# Designing a minibinder against XerC

The chemical problem at this site on XerC, a bacterial tyrosine recombinase, is that greasy and charged groups lie side by side. Its helices present leucines, a valine and a phenylalanine among arginines and glutamates, so a binder has to cover the hydrocarbon while accommodating the charges next door.

Target sequence: MSDLAPHVSAWLRERLPRELGASENTCETYTHALRLWFEYAAKHHKVRPSQLTLEQLDVSTVTGFCEYLETIRGNTARTRNTRLATIRSFMRFVEYRVPAALDQVRQIRAIPNKCWATIILAGRRQLS

Starting minibinder, 65 residues: MSEEEFLRRLFNSPDFQEGLRELREFLREAGGSLSPEEVRQRIIRYVRFYARLYRLMKGDDEEDQ

This is the structural model for those sequences.
Amino acid sequence: MSDLAPHVSAWLRERLPRELGASENTCETYTHALRLWFEYAAKHHKVRPSQLTLEQLDVSTVTGFCEYLETIRGNTARTRNTRLATIRSFMRFVEYRVPAALDQVRQIRAIPNKCWATIILAGRRQLS
Amino acid sequence: MSEEEFLRRLFNSPDFQEGLRELREFLREAGGSLSPEEVRQRIIRYVRFYARLYRLMKGDDEEDQ
């Protein structure tokens, strides 16, 4: 596995033009979510964002980011799920570039959306 | 790094220029349905979003203003 920065550069070169060429709606949300994620991961691993590696963007770091979004930044489950979807999409792009990351990417894609747990909790809270 | 130097480095970046060429090609292929103003807005957004992440991934530059 390798440094993160070249893969972000490739994403900016290859995927961002397609998104802006096809639709304008999601790019601001997408780039904001990636920035938040990389900043969180860098702080969590005690490095600068430019020093992040793909190995550091593992499933435990993504799970921690999702918890951070809800507990510290006050995100709703829907916003948290949207930002997780951005992470999945970026990691799928990484998988095309780095076959060795396949298991890492699959683990991240398997993280469940919060709505399953939120529906259960909301049902209980509403009945009690 | 100064804002002027940052922008100069960005616009001279081969990765940025390749992405810009890709965007222009896609906009031509999407058909002539977009007005020149719509094309211009898509390009401005590309520069803005690219710069946001590029600055983050280049590191040490936020201290210099």

None of these binders was made or tested, and all structures and binding effects are computed predictions.

In the starting model, the binder's third helix lay along the target's hydrophobic patch, while its second met the stretch from target Arg13 to Gly21. A script chose the substitutions, and each candidate was built from and compared with the best design so far, the incumbent.

1. Against the target, the Y46H form was predicted to perform worse than the incumbent. Tyr46, on the third helix, had packed against target Leu16, Pro17 and Leu20 and hydrogen-bonded to the backbone of Leu12. Histidine gave no reliable pose, perhaps because a smaller, more polar ring suits those nonpolar neighbours poorly.

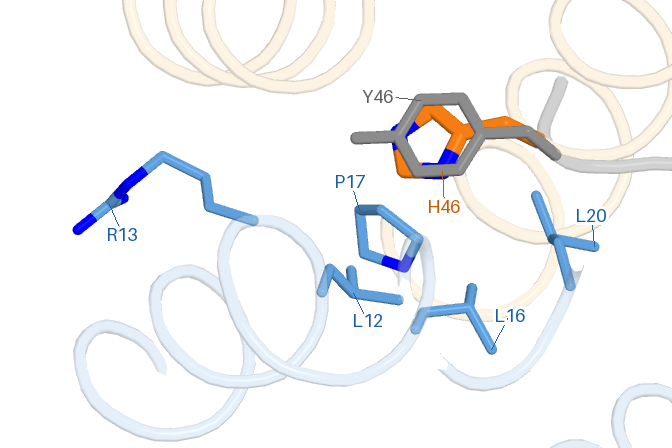
Y46H near target Leu12, Leu16, Pro17 and Leu20, with the old side chain gray, the new one orange and target residues blue. In every panel, a dashed line is a polar contact in that particular model; the discussion ignores those that don't recur across predictions.

2. The E18S variant looked like neither a better nor a worse binder in the model. On the second helix, serine still touched target Arg13 but gave up the glutamate's salt bridge. Elsewhere, binder Glu22 paired with target Arg18, while binder Asp60 parted from target Arg48. The bridge from position 18 seemed dispensable, or at least replaceable.

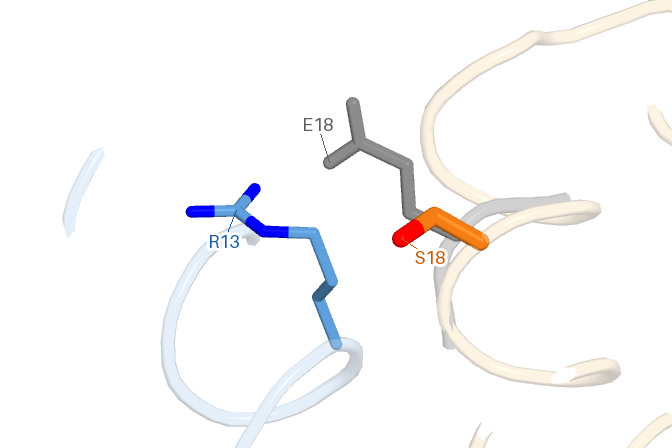
E18S beside target Arg13.

3. Following E18P, Y50I, L53Y and K58I, the binder was expected to bind less tightly. No trustworthy pose emerged. Proline can disrupt a helix, and tyrosine may have crowded the space Leu53 filled among target Val8, Leu12, Thr31, Leu34 and Arg35, but neither effect was isolated.

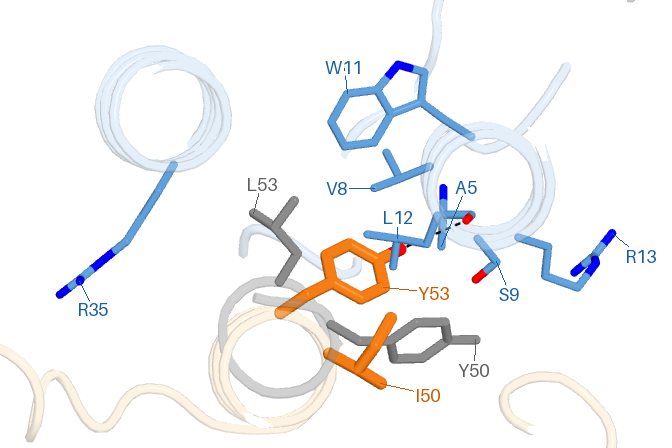
L53Y and Y50I near target Val8, Trp11, Leu12 and Arg35.

4. G19I, F26K, R42W and L56D yielded a binder with a far weaker predicted grip. Its placement became uncertain. Binder Arg42 had hydrogen-bonded to the backbone of target Leu20 and Gly21, and Leu56 had packed against target Phe38 and Pro49. Aspartate there would bring charge onto a greasy surface near target Glu39, one of several possible causes.

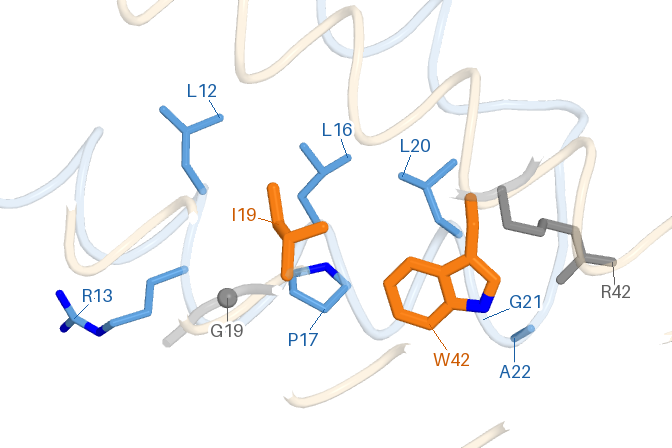
R42W and G19I laid onto the earlier design's pose, near target Pro17, Leu20 and Gly21.

5. Edited by Y46F, the binder was predicted to bind far more strongly, and it became the incumbent. Removing the hydroxyl cost the hydrogen bond to target Leu12, and the ring now packed only on Pro17. Binder Arg42 lost its backbone bonds, while binder Arg48 and Phe49 both reached target Glu24. These contacts hardly explain so large a gain, but together with the histidine result they suggest that this spot prefers a nonpolar ring.

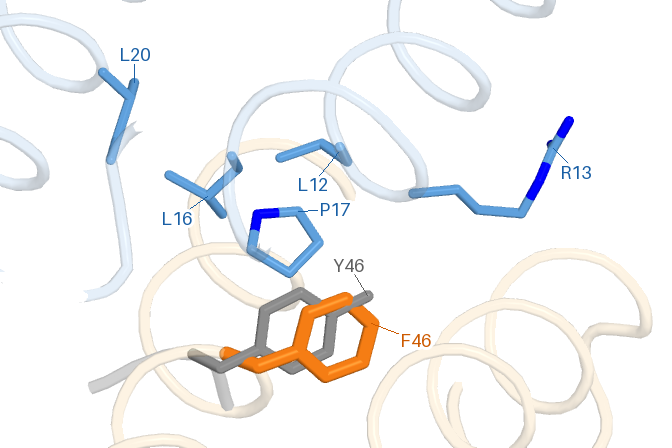
Y46F near target Leu12, Leu16, Pro17 and Leu20.

6. The form carrying G19E, R42V, R52H and D61H performed far worse than the incumbent in the prediction. It had no dependable pose. Binder Arg42 had rested on target Gly21 and Ala22, and Arg52 had paired with target Glu28. Removing both arginines while adding a glutamate may have suited this partly acidic surface badly.

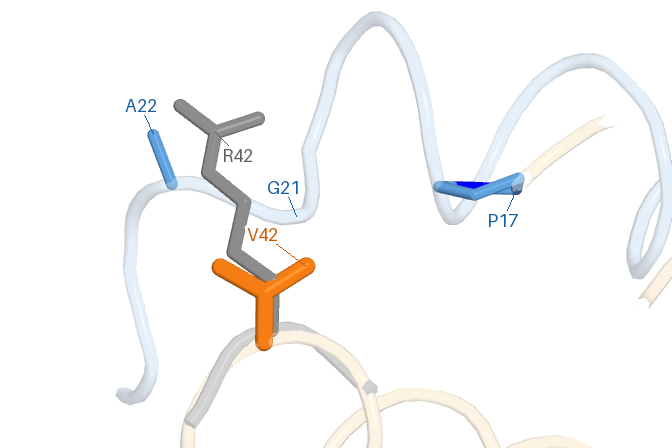
R42V laid onto the earlier design's pose, near target Pro17, Gly21 and Ala22.

7. The D15W variant looked like a far worse binder in the model. Tryptophan, on the second helix, packed against target Ser9 and Arg13 but could not replace the aspartate's salt bridge to Arg13. Binder Arg48 and Phe49 also lost touch with target Glu24. Charge pairing apparently mattered more here than added surface.

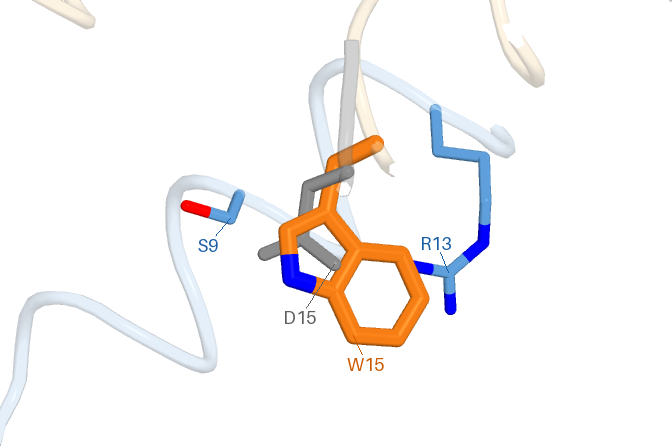
D15W beside target Ser9 and Arg13.

8. Following Y50N, the binder was expected to bind far less tightly. Tyr50 had packed on target Leu12, and with asparagine the complex could not be modelled confidently. A short polar amide probably covers that leucine much less well than a ring does.

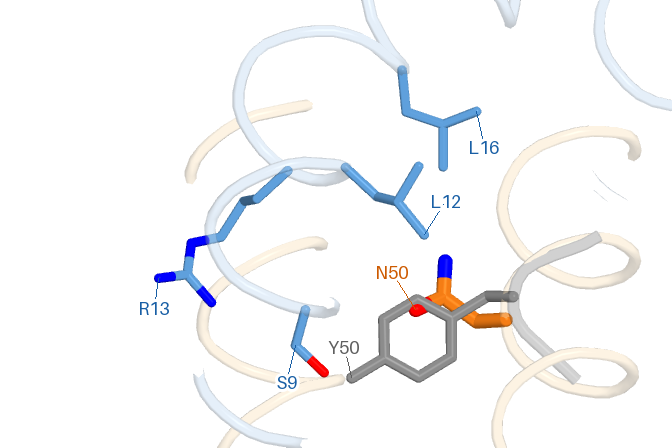
Y50N near target Ser9, Leu12, Arg13 and Leu16.

9. R45K, R48Q, F49N and Y50H yielded a binder predicted to grip less firmly. On the binder, His50 kept a ring against target Leu12, and Asn49 hydrogen-bonded to target Thr31 but lost the phenylalanine's packing on Glu24, Cys27 and Glu28. Lys45 paired with target Glu28 instead of Glu24, and Gln48 made no lasting contact. Losing both bridges to Glu24 may have contributed.

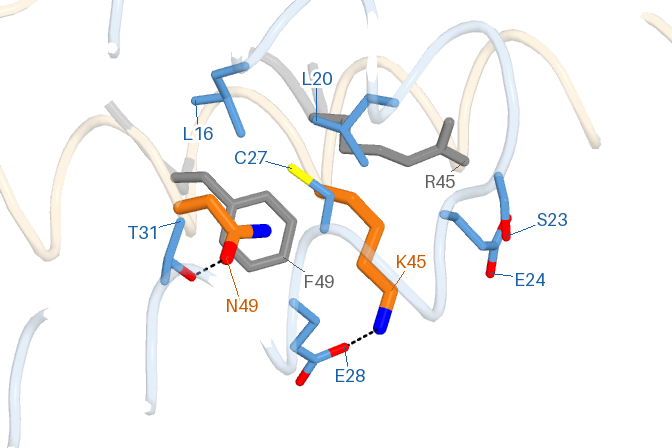
F49N and R45K near target Leu16, Leu20, Glu24, Glu28 and Thr31.

10. With E18M, G19V, E22W and R48Y, the binder was predicted to bind far less strongly. No convincing pose remained. Binder Gly19 and Glu22 had only grazed target Arg13, so bulkier replacements may have crowded the second helix. Tyrosine also removed the charge that had paired with target Glu24.

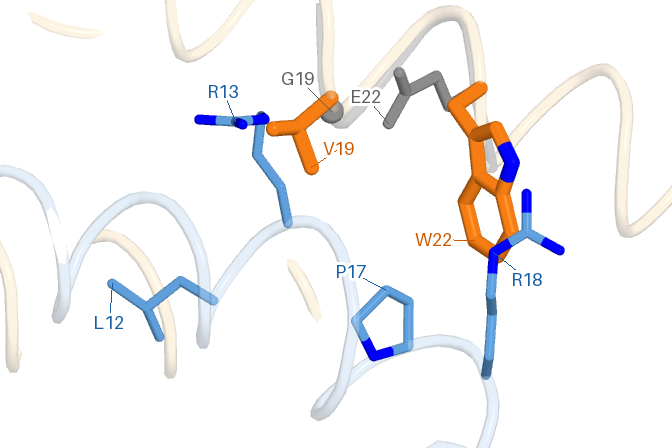
G19V and E22W laid onto the earlier design's pose, near target Arg13, Pro17 and Arg18.

11. Against the target, the form with R42V, F46L, F49P and L53D was computed to perform far worse. The model could not settle on a pose. This set removed two contacting rings, put proline inside the third helix and placed a charge where Leu53 had met target Val8, Trp11 and Leu12. Any of these could have been costly.

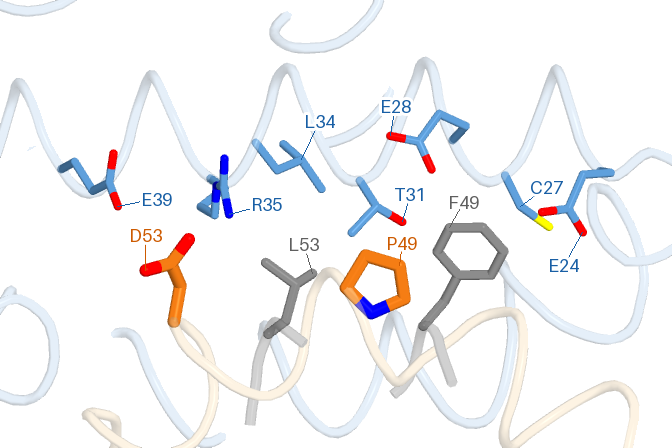
L53D and F49P laid onto the earlier design's pose, near target Cys27, Thr31, Leu34 and Arg35.

12. The R48H variant looked like a worse binder in the prediction. Histidine, shorter and mostly neutral, held no steady contact where arginine had paired with target Glu24. Binder Arg52 also lost its bridge to target Glu28, although Arg42 regained its backbone bonds. Weaker pairing with the two glutamates is a plausible cause.

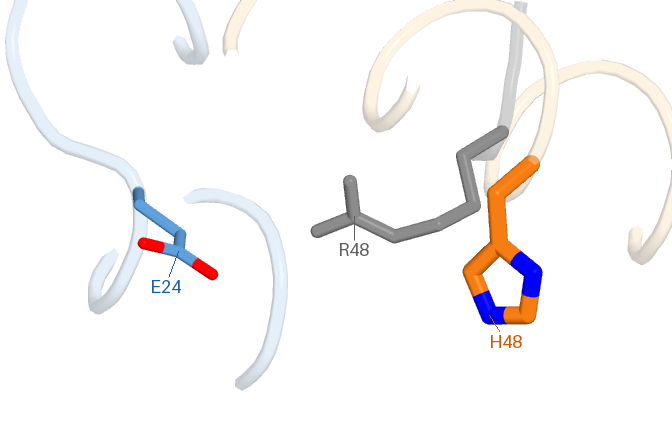
R48H near target Glu24.

13. Following F49K, Y50W, R52W and D60G, the binder was expected to bind far less tightly. Its position on the target was unresolved. Lysine replaced the ring that had packed on target Cys27 and Thr31, and two bulky tryptophans entered the same helix. Their separate effects could not be told apart.

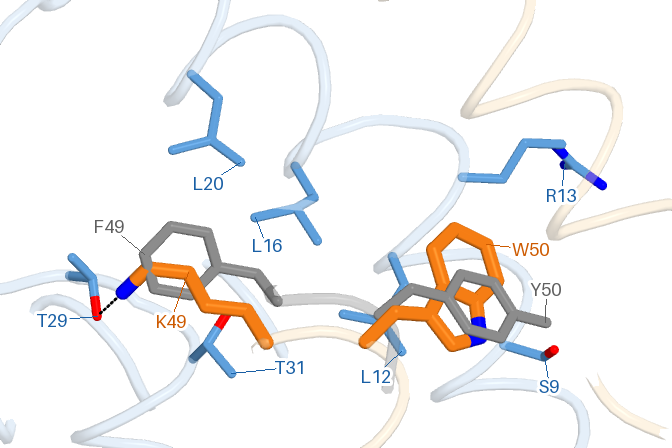
F49K and Y50W near target Leu12, Leu16, Leu20 and Thr31.

14. E22N, E38T, R45K and R52I yielded a binder with a firmer predicted grip, and all were carried forward. Binder Asn22 hydrogen-bonded to the backbone of target Arg13 and packed on Pro17, where glutamate had made only glancing contact. Ile52 traded the bridge to target Glu28 for packing on Thr31 and Arg35. Lys45 kept the pairing with target Glu24, Arg48 lost it, and Thr38 made no steady contact. The new hydrogen bond and packing may have helped, though the credit belongs to the set.

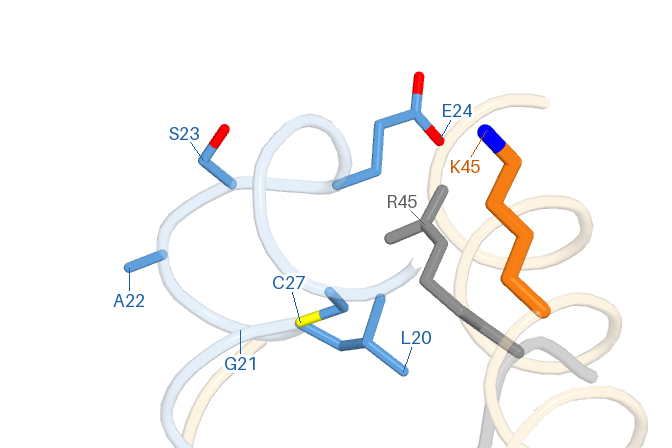
R45K near target Gly21, Ser23 and Glu24.

15. Edited by S13D, E18Q, F26I and Q41R, the binder was predicted to bind more strongly, and it became the incumbent. Binder Arg41 formed a salt bridge with target Glu24, which the glutamine had not reached. Ile26 kept the packing on target Pro17 and Arg18 and added Gly21. Gln18 touched target Arg13 without a salt bridge, as serine had earlier, and Asp13 had no steady partner. No single substitution could be credited.

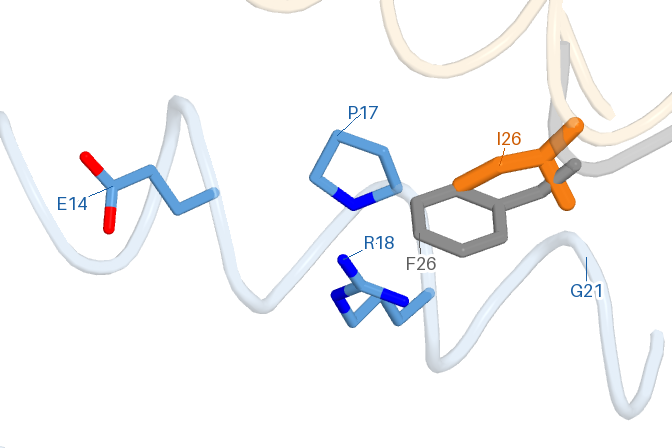
F26I near target Pro17, Arg18 and Gly21.

16. The form with R41Q, Y50L, L53Y and L56F was predicted to perform far worse than the incumbent. It lacked a reliable pose. Binder Gln41 had been tolerated in earlier designs, so suspicion fell more on the lost ring over target Leu12 and on the larger rings replacing Leu53 and Leu56, which might overfill the patch around target Leu34 and Phe38.

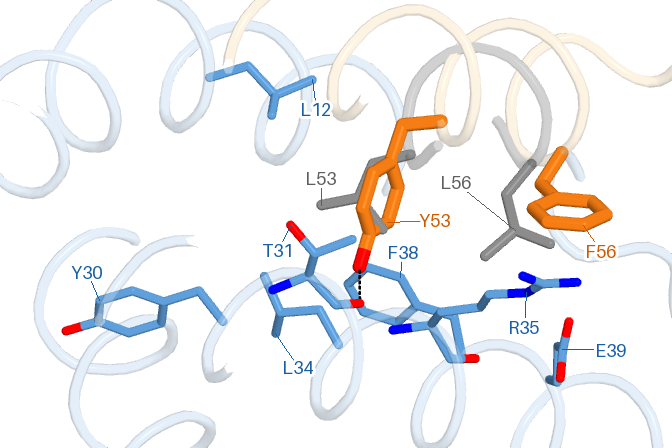
L53Y and L56F near target Leu12, Leu34, Arg35 and Phe38.

The best design overall was candidate 15, with a confidently modelled interface and far better predicted binding than the start. It carried S13D, E18Q, E22N, F26I, E38T, Q41R, R45K, Y46F and R52I.

Final sequence: MSEEEFLRRLFNDPDFQQGLRNLREILREAGGSLSPETVRRRIIKFVRFYAILYRLMKGDDEEDQ

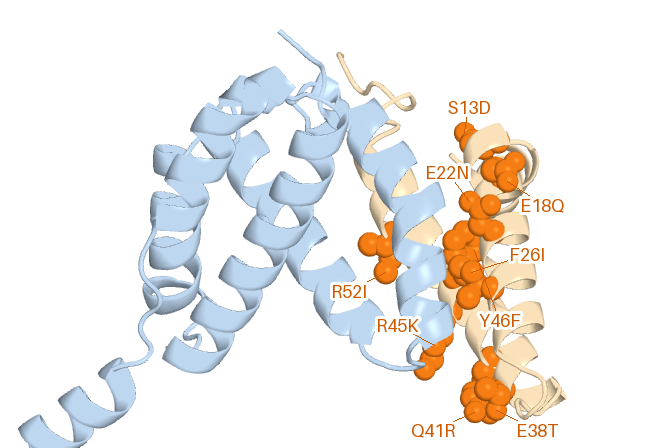
The final complex, with the target pale blue, the binder pale orange and side chains that differ from the start as orange spheres.

For this target, the predictions favor a largely nonpolar face on the binder's third helix. The clearest preferences were phenylalanine at 46, against target Leu16, Pro17 and Leu20, and a ring such as tyrosine at 50, over target Leu12. Binder Phe49, Ile52, Leu53, Leu56 and Met57 completed that face, although none was varied alone.

Around it, the predictions favor an acid at binder position 15 for target Arg13, and a long basic side chain within reach of target Glu24, finally supplied by Arg41. Binder Arg42 and Asn22 offered hydrogen bonds to the target backbone, Leu23 and Ile26 covered target Pro17, and position 18 did not need a charge.

The models argue against histidine at binder positions 46 and 48, asparagine at 50 and tryptophan at 15. More tentatively, since these came only in combinations, they discourage helix prolines, larger residues at Gly19, and charges or bulky rings in place of Leu53 and Leu56.